The target was an antibiotic biosynthesis monooxygenase from Mycobacteriaceae, or possibly one domain of it.

Target sequence: MSPTLLHLPILAGQTPETKEFLAELSGPRAQAYAESQRALEVGKEAWFITRSGDDDILVAYLESVDFAVALQRMSASAQPFDRWFKDRLRSCTGLDLDNPPAMSLPELAAYYTES

The starting design was a 77-residue helical minibinder: MSAEERAKKRARELFEEERKKGPKEGEKPLTDKDLEKALRKVERHFALGEEYKNASERTIETIAKNAVKKIKELNKQ

Folding the sequences together gives this model.
């Protein structure tokens, strides 16, 4: 699997909604989230909120078999959880996973794994 | 026209629609300075997120609406 980093500015005033969205992934929607991740062949995903000046940034670290394929599958998905996920992410950050932009992803500069 | 320029144009349209409604009791009128603040919020979001260079129309609408909504919320004091 290969690591990917996403850097998504949070829209002004949307940090509480972003925290609620993320809490649902660990809470009541955890099973649906796991099923969606398996369908995307994403093996690890961690979400962070960090601050840059007066702005909050949503950072996703994930490991997938093929991120471009995962993105294409999410874009094409009509599953109820995936629709909810895409809508919430757009409301929090503006990113539209139904019509994903060509992304200039951060370069992987160093990587250690025990296995 | 760039995605950022389209979002600013959309934010201006939404702002002017709100300005035409006029202030409710206890609200201040929306000013040109408030519009500049809304446009700067759009600019900052695009500056922080390089992935928005080729943003979809839904992204553009979301960013524009958020900027105007935030300025309106600050104006309700």
């Amino acid at each position: 699997m290969s690591p990917t980093l996403l850097h998504l500015p949070i829209l002004a005033g949307q940090t509480p909604e972003t925290k609620e969205f993320l809490a649902e992934l660990s809470g009541p929607r955890a099973q649906a989230y796991a099923e969606s991740q398996r369908a995307l062949e994403v093996g690890k995903e961690a979400w962070f909120i960090t601050r840059s000046g007066d702005d909050d940034i949503l950072v996703a670290y994930l490991e997938s078999v093929d991120f471009a394929v995962a993105l294409q599958r999410m874009s094409a998905s009509a599953q109820p959880f995936d629709r909810w996920f895409k809508d919430r992410l757009r409301s929090c950050t503006g990113l539209d996973l139904d019509n994903p932009p060509a992304m200039s992803l951060p370069e992987l500069a160093a990587y250690y794994t025990e296995s | 026209m760039s995605a950022e320029e389209r979002a600013k144009k959309r934010a201006r349209e939404l702002f002017e629609e709100e300005r035409k409604k006029g202030p409710k009791e206890g609200e201040k009128p929306l000013t040109d300075k408030d519009l500049e603040k809304a446009l700067r919020k759009v600019e900052r979001h695009f500056a922080l997120g390089e992935e928005y260079k080729n943003a979809s129309e839904r992204t553009i609408e979301t960013i524009a609406k958020n900027a105007v909504k935030k300025i309106k919320e600050l104006n309700k004091q």

The target's site comprised a strand and loop from His7 to Gln14, the strand residue Asp55, and a helix and loop from Asp87 to Met103. It mixed nonpolar side chains and exposed backbone with several charges. All structures and effects here were computed, and none was confirmed by experiment. Each mutant of the binder was compared with the working design, the best one up to that point.

The first mutant, p.Glu51Val with p.Asn66Gly, showed a large decline in predicted affinity. It could not be placed reliably on the target. Binder Glu51 had rested against target Leu8, while Asn66 had touched target Leu11 and hydrogen-bonded to the Ala12 backbone. Glycine has no side chain for either task and tends to destabilize helices, which may have contributed.

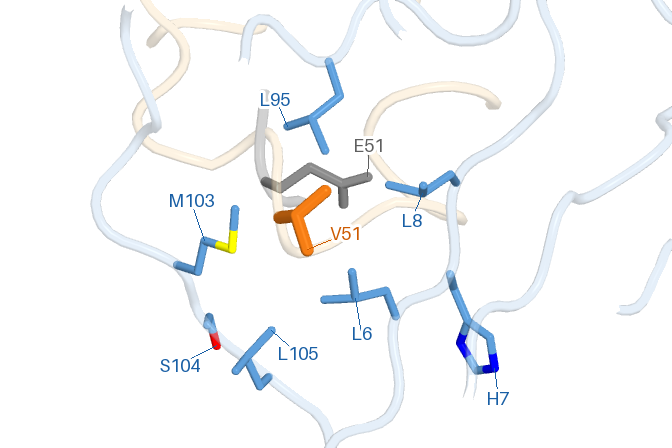
The p.Glu51Val substitution near target His7, Leu8 and Met103, with the old side chain gray, the new one orange and target residues blue. Only one of the repeated predictions is pictured each time, with dashes for its possible hydrogen bonds; only those that persist from model to model count as bonds in the text.

Against the working design, a mutant with p.Leu48Met, p.Glu51Phe, p.Arg58Lys and p.Ile63Phe was predicted to bind worse. Binder Leu48 had lain against target Pro9 and Asp55, and Arg58 had formed salt bridges with target Asp96 and Asp98. With no trustworthy model of the new complex, the cause remained open.

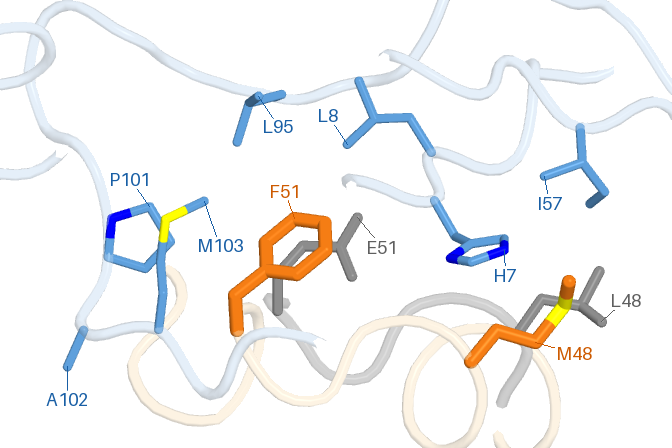
The p.Glu51Phe and p.Leu48Met substitutions near target Leu8, Ile57 and Met103.

With p.Leu48Met, p.Glu51Lys, p.Tyr52Lys and p.Asn66Ile, the binder was predicted to hold the target far less firmly. Its position became uncertain. Binder Tyr52 had covered target Pro9 and hydrogen-bonded to the Thr93 backbone, and two new lysines may have suited this largely nonpolar region poorly.

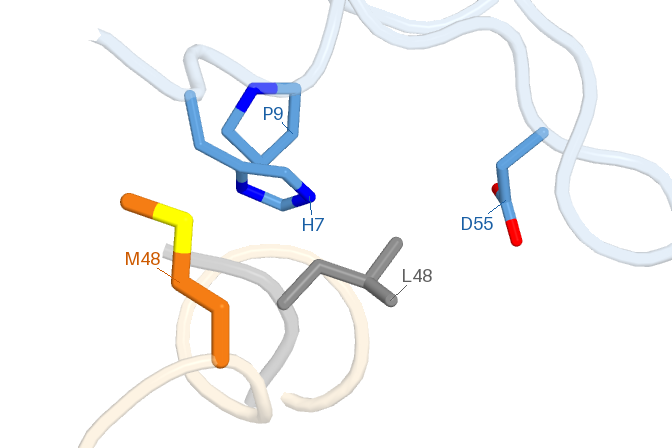
The p.Leu48Met substitution, overlaid on the earlier pose, near target His7, Pro9 and Asp55.

The next mutant carried p.Glu16Leu and p.Lys70Tyr, and the predicted outcome was a large improvement. In the binder's fourth helix, Lys70 had only grazed target Ala12 and Gly13, whereas tyrosine settled against both. Binder Lys41 also reached target Ala12. A flat ring suits such small residues, and position 16 made no steady contact, so tyrosine was the likelier contributor. Both substitutions entered the working design.

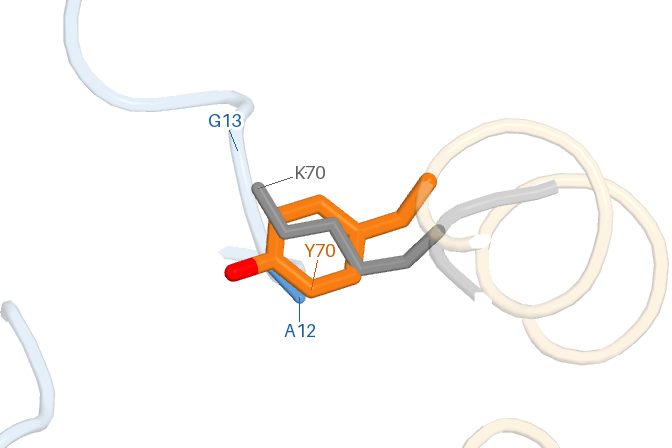
The p.Lys70Tyr substitution beside target Ala12 and Gly13.

For p.Arg44Phe, p.Leu48Lys, p.Glu51Gln and p.Ile63Val together, predicted affinity declined. Phenylalanine still touched target Asp55 but could not keep the salt bridge of binder Arg44. Binder Lys48 stayed against target Pro9, and Val63 against target Leu11. Binder Lys41 gained a salt bridge to target Asp55, and Gln51 a hydrogen bond to the target's His7 backbone, but these apparently did not compensate.

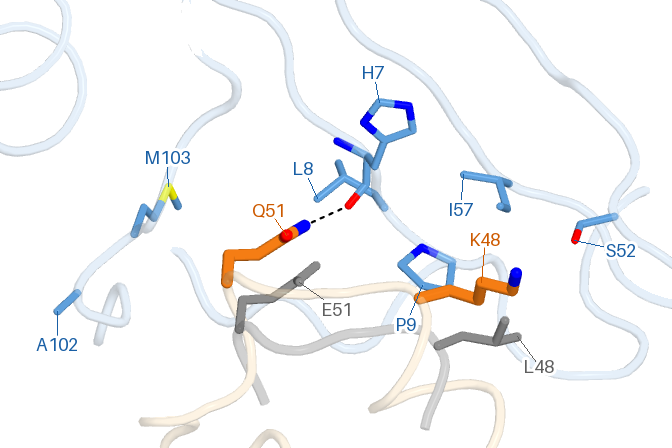
The p.Glu51Gln and p.Leu48Lys substitutions near target His7, Pro9, Ile57 and Met103.

Relative to the working design, p.Arg44Asn, p.Leu48Val, p.Arg58Lys and p.Asn66Asp gave much worse predicted binding. No dependable arrangement emerged. The mutant removed the positive charge facing target Asp55 and put an acid, which cannot ordinarily donate a hydrogen bond, by the target's Ala12 backbone. Either could have hurt.

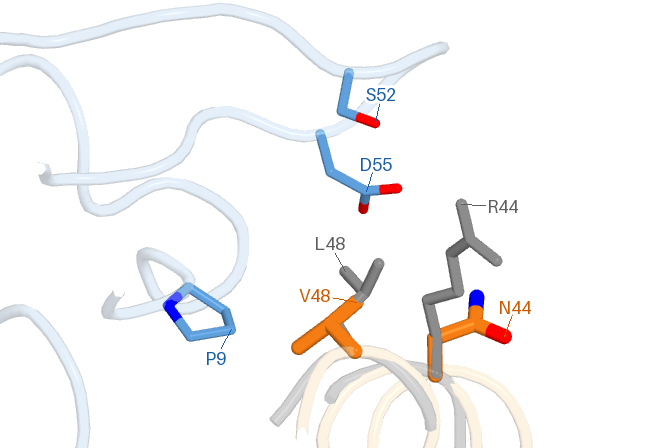
The p.Leu48Val and p.Arg44Asn substitutions, overlaid on the earlier pose, near target Pro9, Ser52 and Asp55.

With p.Ser56Glu and p.Thr59Ala, the binder's modelled hold was far weaker. The model could not settle on a placement. Binder Ser56, in a loop, had hydrogen-bonded to target Asp96, and Thr59 to the target's Gly94 backbone. Both hydroxyls were removed, and glutamate may also have repelled the aspartate.

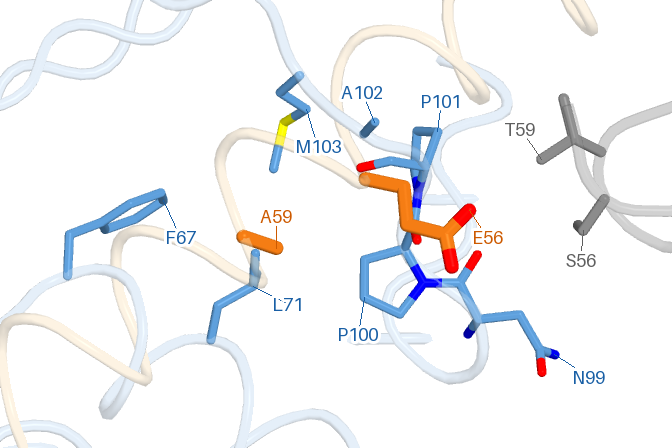
The p.Ser56Glu and p.Thr59Ala substitutions, overlaid on the earlier pose, with target Asn99, Pro101 and Met103.

The next mutant carried p.Glu51Phe and p.Thr59Ser, and the predicted outcome was an improvement. Binder Glu51, in the third helix, had by now only skimmed the target, whereas phenylalanine nestled among target Leu8, Leu95, Pro101 and Met103. Serine kept the hydrogen bond to target Gly94, and binder Tyr52 gained contact with that glycine. Filling the hydrophobic patch probably helped, although the earlier mutant containing Phe51 showed that it was no guarantee. Both substitutions were carried forward.

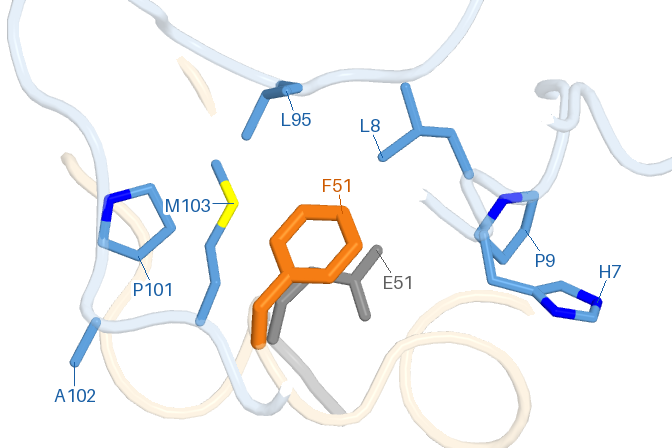
The p.Glu51Phe substitution among target Leu8, Leu95, Pro101 and Met103.

For p.Arg6Lys with p.Arg44Lys, predicted affinity was about unchanged. Binder position 6 made no steady contact, and Lys44 preserved the salt bridge to target Asp55, suggesting that either positive side chain could serve. The working design stayed as it was.

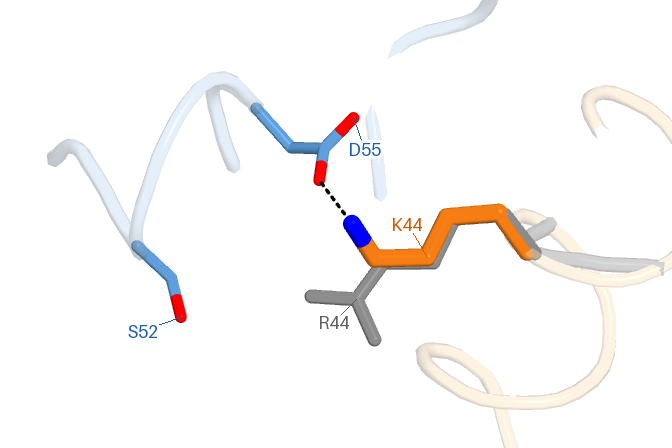
The p.Arg44Lys substitution near target Ser52 and Asp55.

Against the working design, p.Leu48Phe with p.Ser56Trp was predicted to bind far worse. Binder Phe48 added contacts with target Ser52 and Ile57, while Trp56 gave up target Asp96 for Pro9, Gly94 and Leu95. The binder shifted, and despite new polar contacts, its Phe51 left target Leu8, Leu95 and Pro101. The added bulk seemed to displace better interactions.

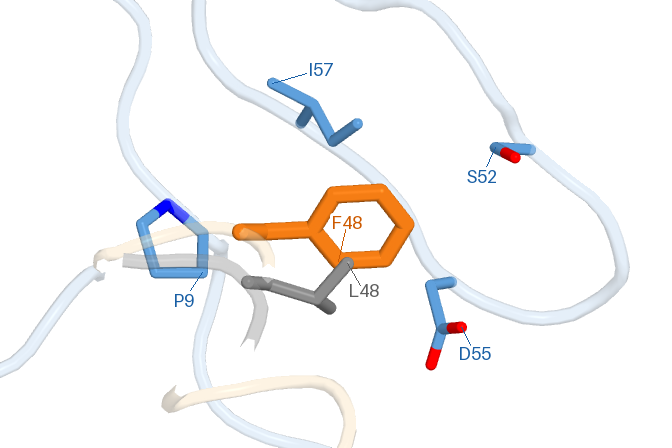
The p.Leu48Phe substitution near target Pro9, Ser52, Asp55 and Ile57.

With p.Phe51Met and p.Asn66Phe, the binder was predicted to hold about as firmly as before. Methionine kept target Leu8 and Pro101 but lost Leu95 and Met103. Binder Phe66 stayed on target Leu11 and traded the Ala12 hydrogen bond for contact with Gln14 and Ser91. Gains and losses may have cancelled, and neither substitution was kept.

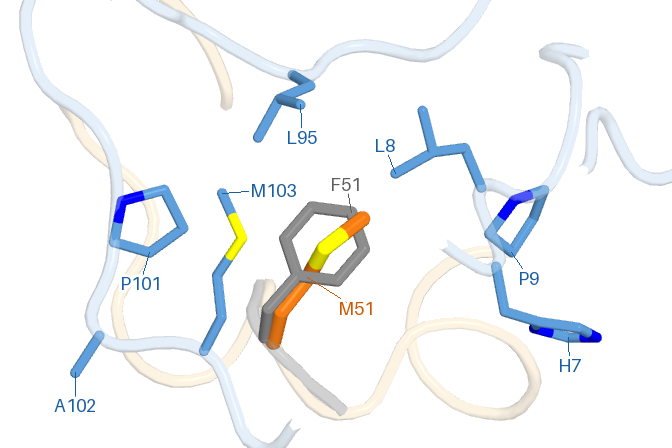
The p.Phe51Met substitution near target Leu8, Leu95, Pro101 and Met103.

The next mutant carried p.Leu48Lys, p.Phe51Val, p.Arg58Tyr and p.Ser59Pro, and the predicted outcome was a large decline. Its placement was unreliable. Valine offered less surface to the target's hydrophobic patch, tyrosine could not form salt bridges with target Asp96 and Asp98, and proline lacked a hydroxyl for target Gly94. These possible costs could not be separated.

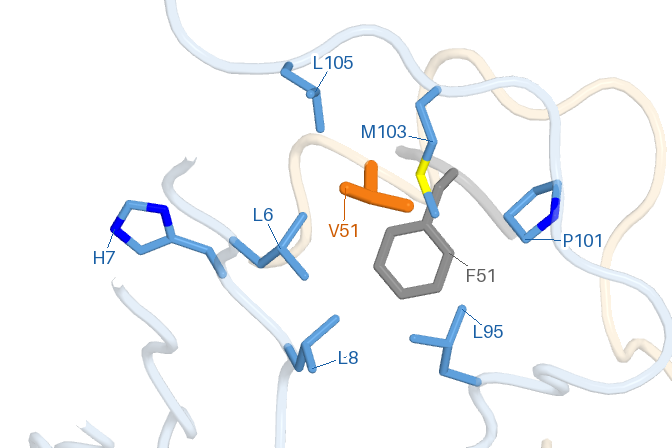
The p.Phe51Val substitution near target Leu8, Leu95, Pro101 and Met103.

For p.Arg44Tyr with p.Ser56Ile, predicted affinity fell sharply. No credible complex was obtained. Neither new side chain could reproduce the old interaction, a salt bridge to target Asp55 and a hydrogen bond to target Asp96 respectively, so both acids may have been left without their partners.

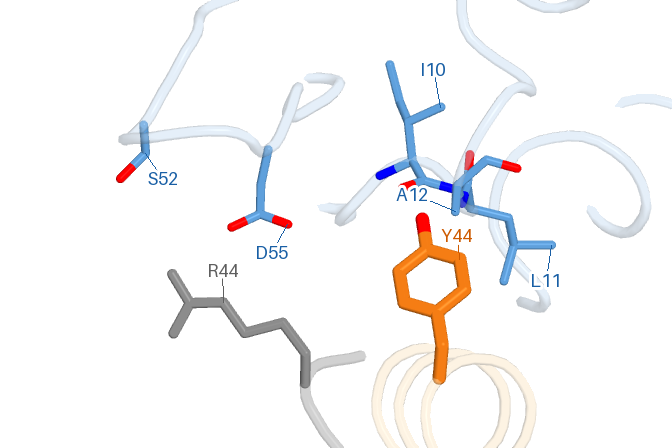
The p.Arg44Tyr substitution, overlaid on the earlier pose, near target Leu11, Ser52 and Asp55.

Compared with the working design, p.His45Lys with p.Asn66Ala bound far worse in the prediction. Binder His45, in the second helix, had touched target Pro9 and Leu11 and hydrogen-bonded to the Thr93 backbone. Lysine kept Leu11, lost Pro9 and bonded to the target's Ile10 backbone instead, while alanine lost the bond to target Ala12. Since Phe66 had also lacked that bond without a net decline, the lysine was the stronger suspect.

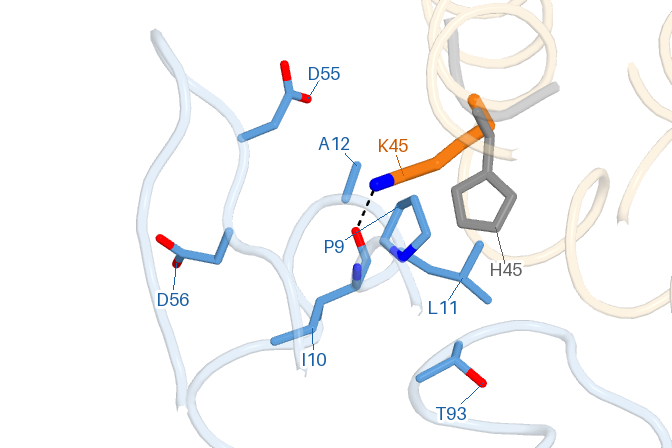
The p.His45Lys substitution near target Pro9, Ile10, Leu11 and Thr93.

With p.His45Tyr and p.Lys69Ile, the binder was expected to hold less firmly. Tyrosine retained histidine's contacts, including the hydrogen bond to target Thr93, and isoleucine lost only a faint touch on target Gln14. The contacts did not explain the decline.

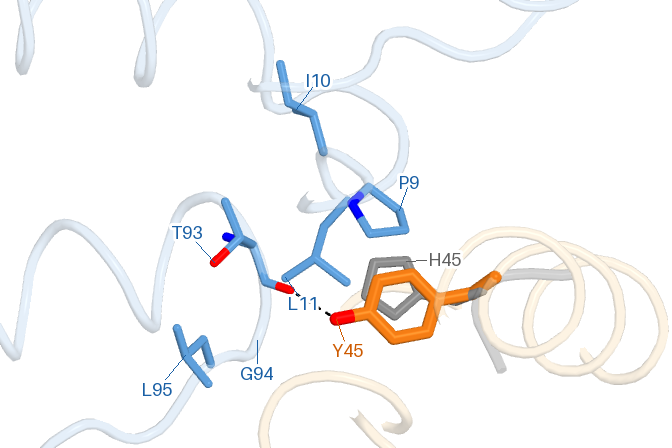
The p.His45Tyr substitution near target Pro9, Leu11 and Thr93.

The next mutant carried p.Glu17Lys, p.Asp34Ser, p.Lys41Ile and p.Tyr52Phe, and the predicted outcome was an improvement. Binder positions 17 and 34 made no steady contact, and Ile41 only brushed target Ala12, which lysine had touched more fully. Phe52 gave up the hydrogen bond to target Thr93 but lay against Gly94 and Leu95. Binder Asn54 newly met target Pro101 and hydrogen-bonded to the Ala102 backbone. A closer fit along this loop may have helped, though no substitution was isolated. All four joined the working design.

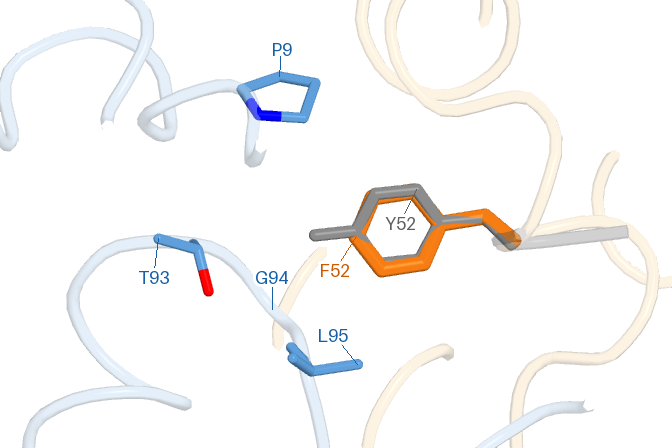
The p.Tyr52Phe substitution near target Thr93, Gly94 and Leu95.

For p.His45Val with p.Tyr70Ser, predicted affinity declined. Valine kept target Leu11 but lost Pro9 and the Thr93 hydrogen bond, while serine left target Gly13 and scarcely reached Ala12. Binder Asn54 and Ile63 also lost their contacts, although Phe52 gained target Pro9. The smaller side chains probably covered too little of the site.

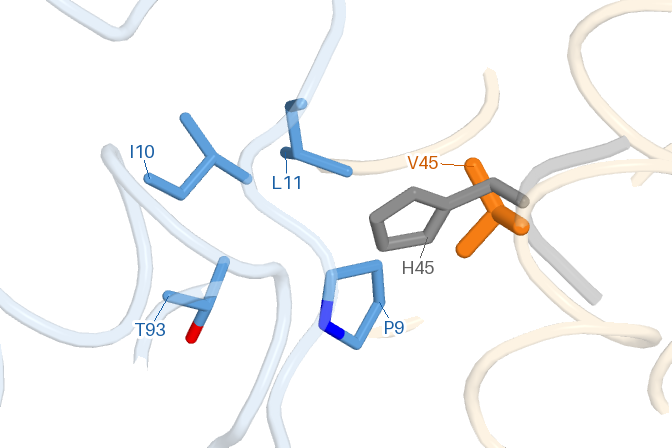
The p.His45Val substitution near target Pro9, Leu11 and Thr93.

Against the working design, p.Arg44Pro, p.Leu48Val, p.Ser59Ala and p.Tyr70Asp gave far worse predicted binding. The binder could not be positioned with confidence. The mutant removed the charge facing target Asp55, the hydroxyl near target Gly94 and Asp96, and the ring over target Ala12 and Gly13. Proline may also have distorted the binder's second helix.

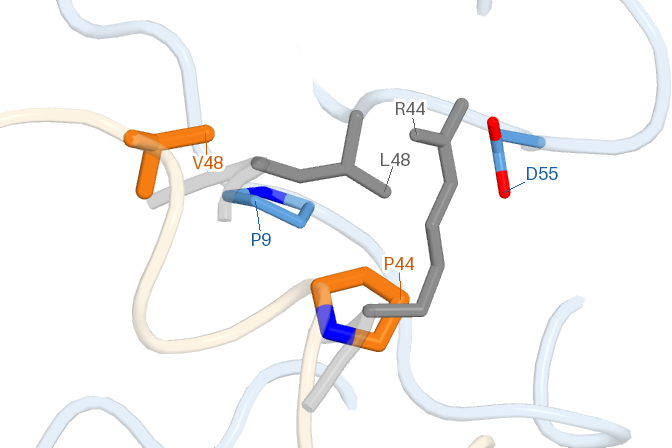
The p.Leu48Val and p.Arg44Pro substitutions, overlaid on the earlier pose, near target Pro9 and Asp55.

The best design overall carried p.Glu16Leu, p.Glu17Lys, p.Asp34Ser, p.Lys41Ile, p.Glu51Phe, p.Tyr52Phe, p.Thr59Ser and p.Lys70Tyr. Its interface was modelled confidently, and it was predicted to bind far better than the starting design.

Final sequence: MSAEERAKKRARELFLKERKKGPKEGEKPLTDKSLEKALRIVERHFALGEFFKNASERSIETIAKNAVKYIKELNKQ

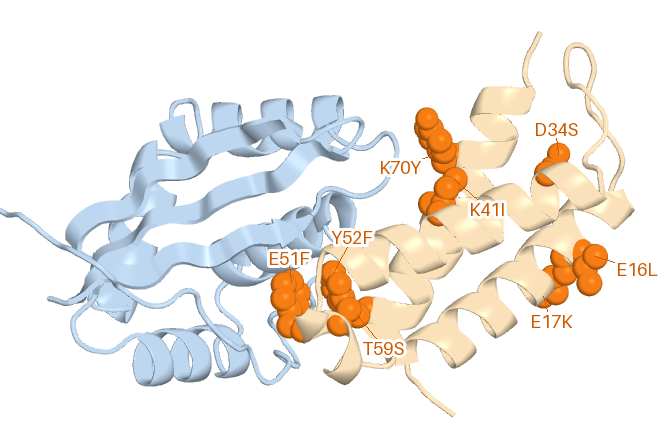
The whole final complex, with the target pale blue, the binder pale orange and side chains that differ from the start as orange spheres.

The predictions, all from combined substitutions, favored aromatic side chains on the target's nonpolar surfaces: binder Phe51 among target Leu8, Leu95, Pro101 and Met103, Phe52 against target Gly94 and Leu95, and Tyr70 over target Ala12 and Gly13. Around target Pro9 and Leu11, they favored keeping binder His45, Leu48 and Ile63. Binder position 66 accepted asparagine or, alongside Met51, phenylalanine.

They also favored polar partners for the target's acids and backbone: arginine or lysine at binder position 44 for target Asp55, Arg58 for target Asp96 and Asp98, Ser56 for target Asp96, and a small hydroxyl side chain at 59 for target Gly94. Binder Asn54 and Thr62 added hydrogen bonds to target Ala102 and Arg90. The predictions argued against mutants that removed the positive charge at binder position 44, replaced His45 or Leu48, enlarged Ser56, dropped the hydroxyl at 59 or shrank the ring at 70.